# Fitting a nanobody to a SnoaL-like domain

A phenylalanine sits beside a tryptophan on one loop of the target, a SnoaL-like domain-containing protein from Actinomycetes, and the starting nanobody gathers around its ring. None of the binders here has been made or assayed: every structure and binding effect is a prediction.

Target: MNTHITSARDVPTRLFAAFDAGDIAAVDTLVSPDLVDHNLPPGAPSAIEGMKGMIAAMRDGFTNPHHEIVYQAETDDGWVVSQWVVTATHTGPWFGLPATGRDVTCSGIDLARVVDGRIVEVRHVEELLQLQMQMQLTG

Starting nanobody: EVQLVESGGGLVQTGDSLRLSCAASGSISSALAVAWFRQAPGKQRELVARVFITGPTNYADFAKVRFTISRDTAKQTVYLQMSSLRPEDTAVYYCAVAFGFYPYWGQGTQVTVSS

Predicted starting complex, target first:
């Protein structure tokens, strides 16, 4: 079966699958090297490198990550909105917490602007307090 | 672009105190956690101290009595006060912040403790 991009929604959906697979190389096909991340955290060298670093960190600290897209919509001006929940098992060290073996979950919303089959711009929020409470209680 | 810059390292004697600073060029008020880590030659990077956004603070066993992490939210700065330093504290000390699953690291500052 041919796996080419056929709609704007396909791009963020495939990016979440790349996160689940730990597939850093897929970022170079799905995301512009000039990506603008309006929510880029301190210390990231660029938006695309920040995204690759996040995939690597998830792969190192967690197993069986899975993003479920619970709502997805396209806006009239070219954004794909994805509300997601990720689950994973805490099997490696993360930020000084030793592995606990517990399942964790985090939810969030991404807005991604897709041009010519690539994400060129993102906005995003994550429920960090929910995640922090899970990571504290397992220590 | 937002950066984390450590300072305050150097060469000191056994028993001395040092205060490390980590200045963020942007807001870290919403970071899930801030921390100090260290890496000695030939060893893995290890936690020294971590503060979660909700307040709990955790220290490695070697740091519990001798080191204090703190932050100044108005200045976007994290501190590590180190006292009673020993040669085994010799390492590069890294500031780190976590925004969910992804930690961001500073460049590190060298602390060397002579006997």
């Amino acid at each position: 079966m041919n796996t080419h991009i056929t709609s704007a929604r396909d791009v963020p959906t495939r990016l979440f699958a790349a996160f689940d697979a730990g597939d850093i190389a897929a970022v170079d096909t799905l995301v512009s090297p000039d990506l603008v991340d309006h929510n880029l955290p301190p210390g990231a060298p660029s938006a695309i490198e920040g995204m690759k670093g996040m995939i690597a960190a998830m792969r190192d600290g967690f197993t069986n990550p899975h993003h479920e897209i619970v709502y997805q919509a396209e806006t009239d001006d070219g954004w794909v909105v994805s509300q997601w929940v990720v689950t994973a098992t805490h099997t490696g060290p993360w930020f000084g917490l030793p592995a606990t073996g517990r399942d964790v979950t985090c939810s969030g919303i991404d807005l991604a602007r897709v041009v010519d089959g690539r994400i060129v711009e993102v906005r995003h929020v994550e429920e960090l307090l929910q995640l922090q409470m899970q990571m504290q209680l397992t220590g | 672009e937002v950066q984390l810059v450590e300072s305050g390292g150097g060469l000191v004697q056994t028993g001395d105190s040092l205060r490390l600073s980590c200045a963020a060029s942007g807001s870290i008020s919403s970071a899930l956690a801030v921390a100090w880590f260290r890496q000695a030659p030939g060893k893995q990077r290890e936690l020294v101290a971590r503060v979660f956004i909700t307040g709990p603070t955790n220290y490695a066993d070697f740091a519990k009595v001798r080191f204090t992490i703190s932050r100044d939210t108005a200045k976007q700065t994290v501190y590590l006060q180190m006292s009673s330093l020993r040669p085994e504290d010799t390492a590069v000390y890294y500031c780190a912040v976590a925004f969910g699953f992804y930690p961001y690291w500073g460049q590190g500052t060298q602390v060397t403790v002579s006997s």

Numbering runs sequentially along each chain, without an antibody scheme. That phenylalanine is target Phe95, and it meets the binder's framework and all three binding loops, CDR1 to CDR3. Each variant is built on the best design so far and compared with it.

## CDR1 and CDR2 around the Phe95 loop

The first variant combines I28L and F52P. Binder Ile28 rests on target Pro42, and binder Phe52 on target Gln132 and Gln136. With these mutations, predicted binding comes out weaker than for the starting design. No reliable pose emerges. Proline may remove a useful aromatic surface and constrain CDR2, though I28L could also contribute.

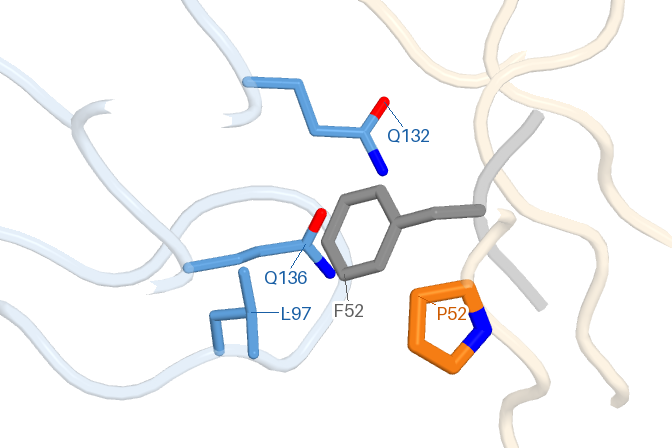
F52P near target Leu97, Gln132 and Gln136, with the old side chain gray, the new one orange and target residues blue. Dashes in these pictures mark polar contacts in a single prediction; the description keeps to bonds found in a majority of the models.

V34M lengthens a CDR1 residue that only grazes target Phe95. Following this mutation, the binder is predicted to bind more weakly. Its placement becomes uncertain, which so slight a contact does not explain. Position 34 usually points into a nanobody's core, so methionine may disturb the loop's support.

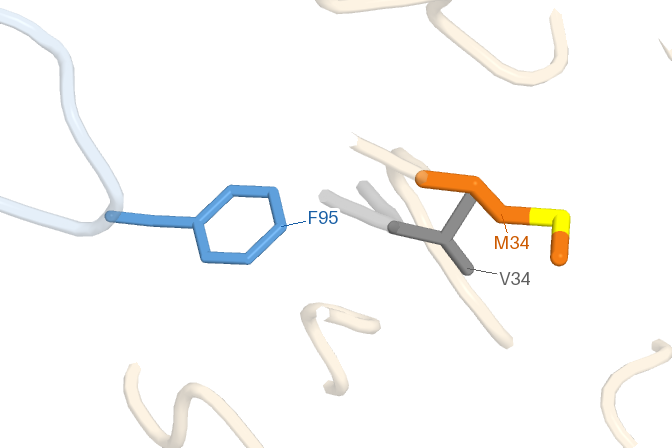
V34M beside target Phe95.

R50Y and F52S both alter CDR2. Binder Arg50 hydrogen-bonds to the backbone of target Phe95 and lies against Phe95 and Leu97, while binder Phe52 covers target Gln132 and Gln136. The modeled complex suggests that the pair loosens binding. The pose is unresolved, and losing either the arginine's reach or the ring's surface could be responsible.

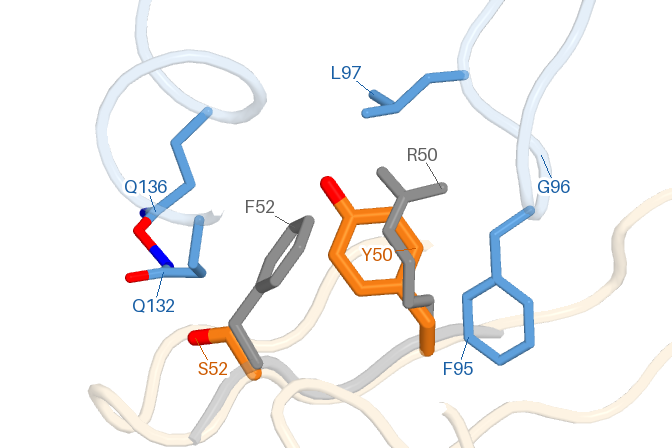
R50Y and F52S laid onto the earlier design's pose, near target Phe95, Leu97, Gln132 and Gln136.

## CDR3 and the neighboring loops

A98P and Y102F change two CDR3 residues. Binder Ala98 sits against target Trp94 and Phe95, and binder Tyr102 against Gly53, Met54 and Ala57 on a target helix. With both mutations, computed binding is about equal to that of the starting design, which remains the best so far. Pro98 keeps the alanine's partners, and Phe102 keeps Met54 and Ala57. Binder Phe99 gains contact with target Met54 and His124, while binder Thr54 loses its hydrogen bond to target Gln132, so gains and losses may cancel.

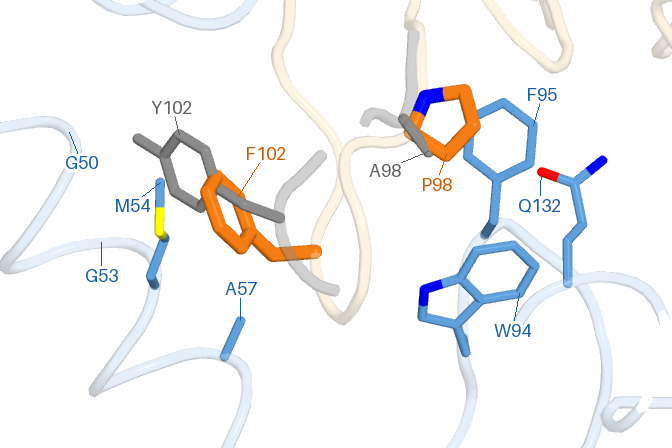
A98P and Y102F with target Gly53, Met54, Ala57, Trp94 and Phe95.

S30I replaces a CDR1 serine that just brushes target Leu128. Following the mutation, the binder is expected to bind about as strongly as before, and it is not adopted. Ile30 finds no lasting partner, and binder Val2 loses a backbone hydrogen bond to target Gly43. Added hydrophobic surface probably offers little without something to cover.

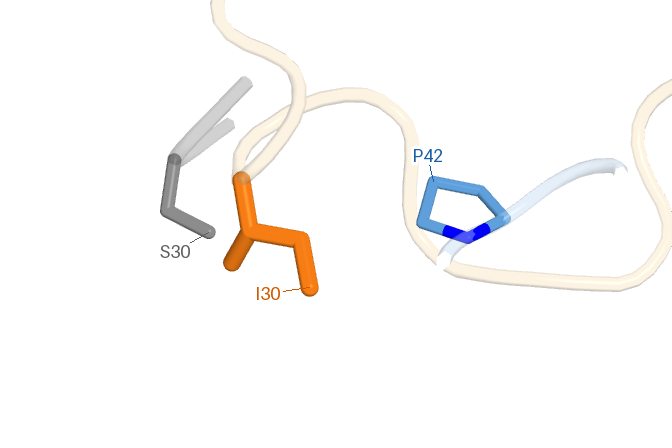
S30I shown with target Pro42.

F101V shrinks a CDR3 side chain nestled among target Met58, Phe62, Val86, Cys106 and Leu131. The backbone at this position also hydrogen-bonds to target Trp94. The model suggests that the mutation weakens binding. It gives no dependable pose, and valine is probably too short to fill this hydrophobic pocket.

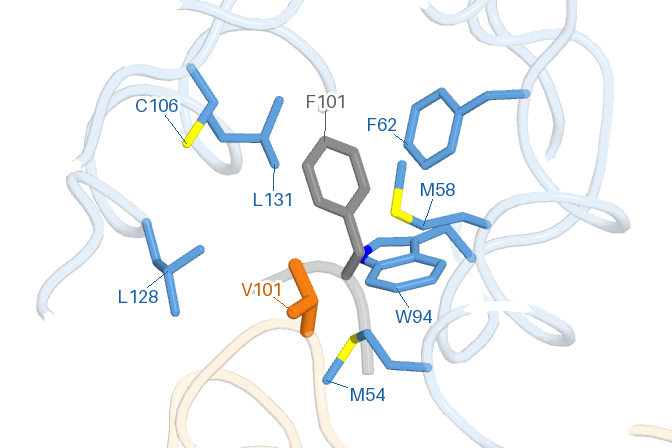
F101V among target Met58, Phe62, Trp94, Cys106 and Leu131.

A98I enlarges the binder alanine that lies against target Trp94 and Phe95. With this mutation, predicted binding comes out weaker. The complex cannot be placed with confidence. Since proline was tolerated alongside Y102F, the space may admit a compact residue but not a bulky, branched one.

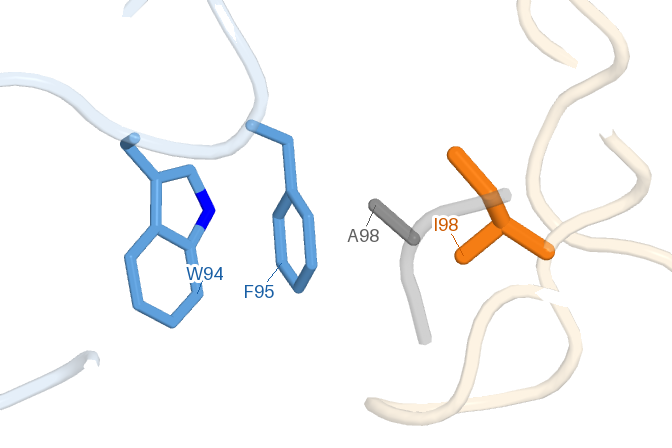
A98I next to target Trp94 and Phe95.

L32V is paired with R50E. Binder Leu32 touches target Trp94, Leu128 and Gln132, and binder Arg50 bonds to the target's Phe95 backbone. Following these mutations, the binder is predicted to bind more weakly, and no clear pose is found. Valine has less reach than leucine, and glutamate cannot donate the arginine's hydrogen bond. Either could matter.

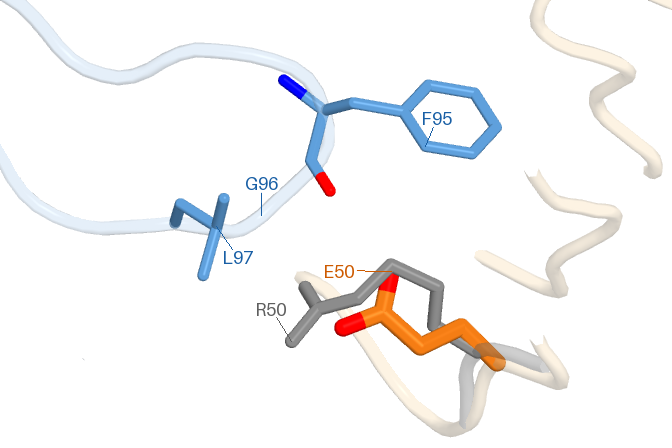
R50E laid onto the earlier design's pose, beside target Phe95, Gly96 and Leu97.

## The Met54 helix and the Phe95 loop

V34A comes with Y102F. Binder Val34 scarcely meets target Phe95, while binder Tyr102 lies along target Gly53, Met54 and Ala57. The modeled complex suggests that the pair loosens binding, and the pose is uncertain. Y102F was tolerated with A98P, and V34M also fared poorly, so suspicion falls on position 34, although this variant does not isolate it.

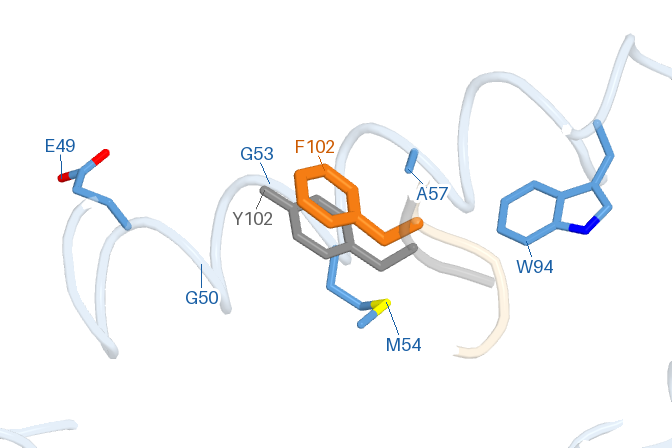
Y102F near target Gly50, Gly53, Met54 and Ala57.

Y102R puts a long, positively charged side chain in place of the binder tyrosine on target Gly53, Met54 and Ala57. With this mutation, predicted binding comes out stronger, and the variant becomes the best design so far. Arg102 keeps those contacts and adds a hydrogen bond to the backbone of target Gly50. Its carbon stem apparently does the ring's packing while its tip reaches a polar partner.

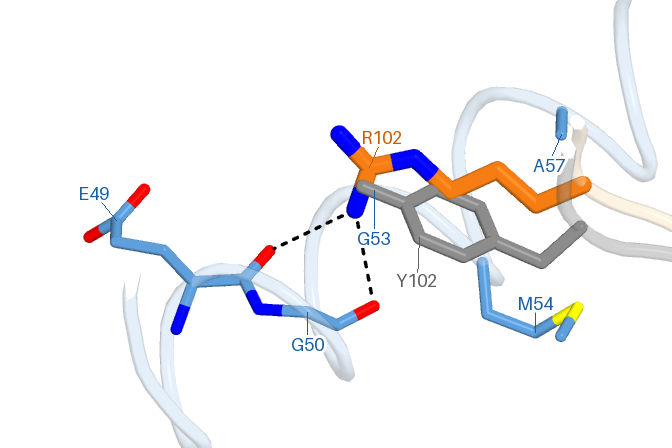
Y102R along target Glu49, Gly50, Gly53, Met54 and Ala57.

P56L, made on the Arg102 design, replaces a CDR2 proline that touches target Gln136. Following the mutation, the binder is expected to bind far more weakly. No trustworthy pose remains. One peripheral contact hardly explains so large an effect, and proline's rigidity may be holding CDR2 in shape.

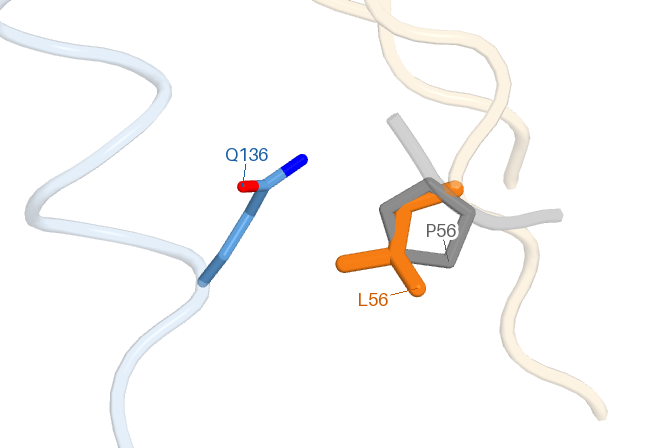
P56L beside target Gln136.

A98I is now made with Arg102 present, again replacing the binder alanine against target Trp94 and Phe95. The model suggests that it loosens binding greatly. The pose is once more unresolved, and the same direction in both backgrounds supports the idea of crowding against these rings.

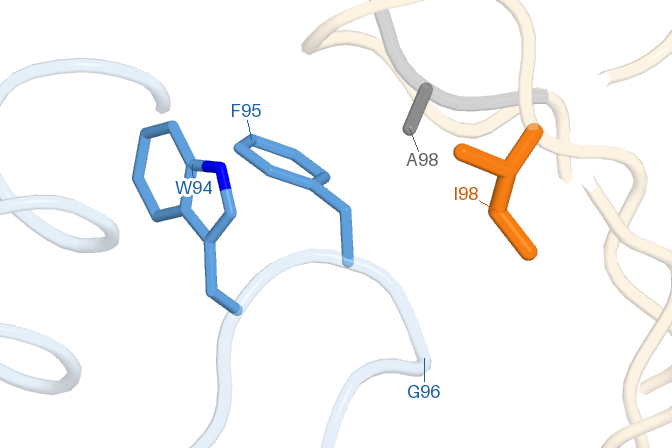
A98I with target Trp94, Phe95 and Gly96.

## The Gln132 helix and the strands beneath CDR3

F52W and F99Y enlarge two binder rings. In the best design so far, Phe52 touches target Trp94, Gln132 and Gln136, and Phe99 touches target Pro41 and Pro42. With the pair, computed binding comes out stronger, and both mutations are carried forward. Trp52 leaves Trp94 but spans target Leu97, Gln132, Met135 and Gln136, while Tyr99 keeps both prolines. The broader indole is a plausible source of the gain, though neither mutation is tested alone.

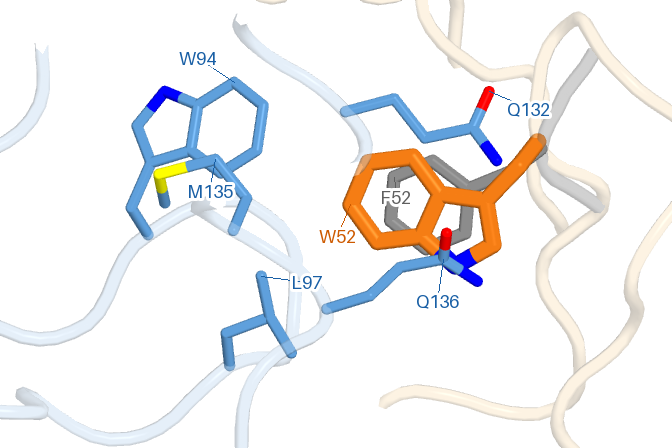
F52W among target Trp94, Leu97, Gln132, Met135 and Gln136.

G100R adds a side chain where the binder's glycine only skims target Trp94, Leu128 and Leu131. Following this mutation, the binder is predicted to bind more strongly, so Arg100 is kept. It lies against target Met54, Trp84 and Glu126, and binder Arg102 gains a hydrogen bond to the backbone of target Glu49. Arg100 probably fills vacant space, and the nearby glutamate may favor its charge.

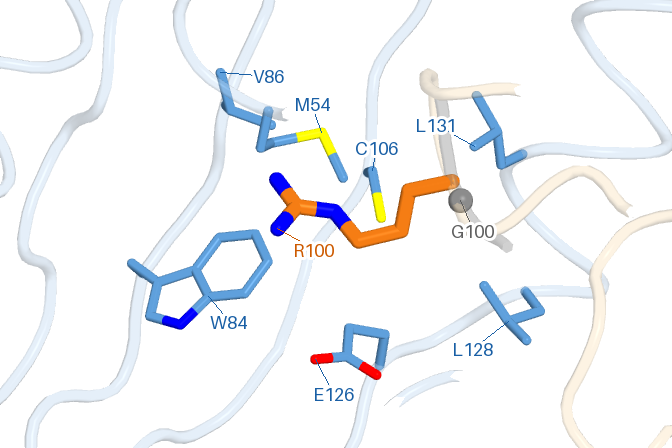
G100R with target Met54, Trp84 and Glu126.

I53L is combined with Y99F, which restores the original ring. Binder Ile53 touches target Leu128. Binder Tyr99 now rests on target Pro41, Met54 and Glu126 and hydrogen-bonds to His124 and Glu126. The modeled complex suggests that the pair tightens binding, and both mutations are retained. Leu53 keeps Leu128 and adds a backbone hydrogen bond to target Gln132, while Phe99 packs against all the tyrosine's partners without its hydrogen bonds. Those bonds seem dispensable here, but the credit cannot be divided between the mutations.

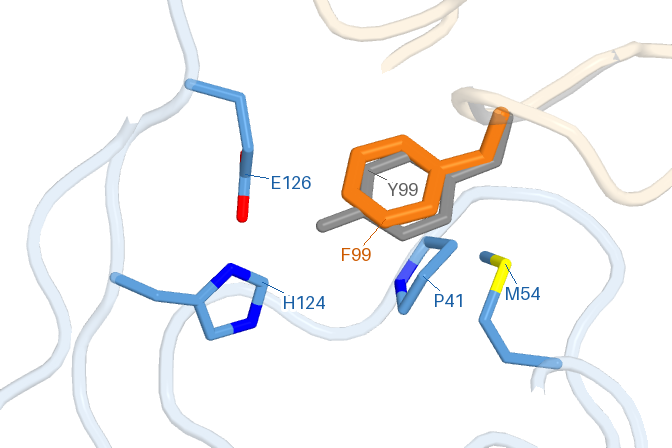
Y99F among target Pro41, Met54, His124 and Glu126.

L32F introduces a ring where binder Leu32 meets target Trp94, Leu131 and Gln132. With this mutation, predicted binding comes out far weaker. Phe32 keeps those partners and adds target Leu128 and Met135, but binder Arg50, Trp52 and Phe99 lose contact with target Leu97, Met135 and Met54, respectively. The ring may displace its neighbors, so touching more of the target need not mean fitting it better.

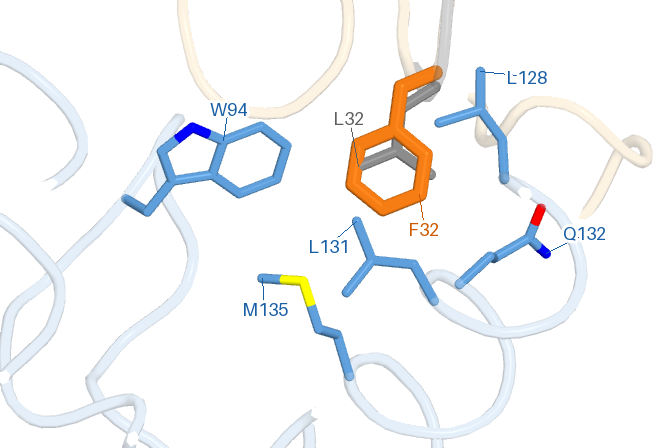
L32F among target Trp94, Leu128, Leu131, Gln132 and Met135.

## The whole interface

The best design overall carries F52W, I53L, G100R and Y102R. It is predicted to bind far more strongly than the starting nanobody, with a confidently modeled interface.

Final nanobody: EVQLVESGGGLVQTGDSLRLSCAASGSISSALAVAWFRQAPGKQRELVARVWLTGPTNYADFAKVRFTISRDTAKQTVYLQMSSLRPEDTAVYYCAVAFRFRPYWGQGTQVTVSS

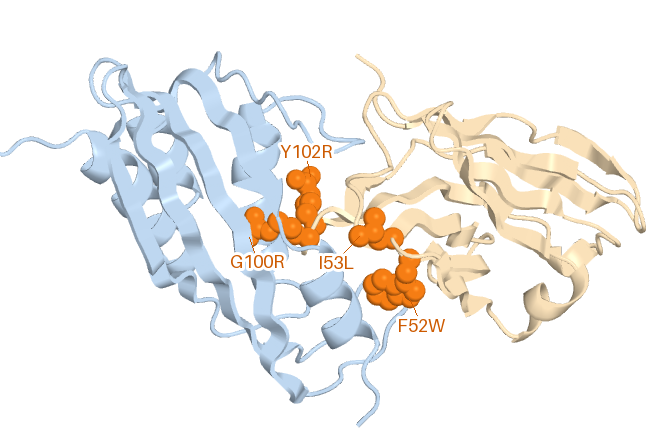
The final complex, with the target pale blue, the binder pale orange and side chains that differ from the start as orange spheres.

Around target Trp94 and Phe95, the predictions favor a close fit: a compact residue at binder position 98, leucine at 32, and Arg50 bonding to the loop's backbone. Binder Phe101 suits the hydrophobic pocket lined by target Met58, Phe62, Val86 and Leu131. Along the target's Gln132 helix, the favored design has a broad aromatic at 52 and leucine at 53, though both arrived with other mutations.

In CDR3, the predictions favor an aromatic at 99 and arginines at 100 and 102, which combine packing with positive charge near target glutamates. Arg100 lies against Glu126, and Arg102 forms a salt bridge with Glu49 in the final model. They argue against branched bulk at binder position 98, a ring at 32, a small residue at 101, and replacing Val34 or Pro56, which may support the binding loops despite touching little of the target.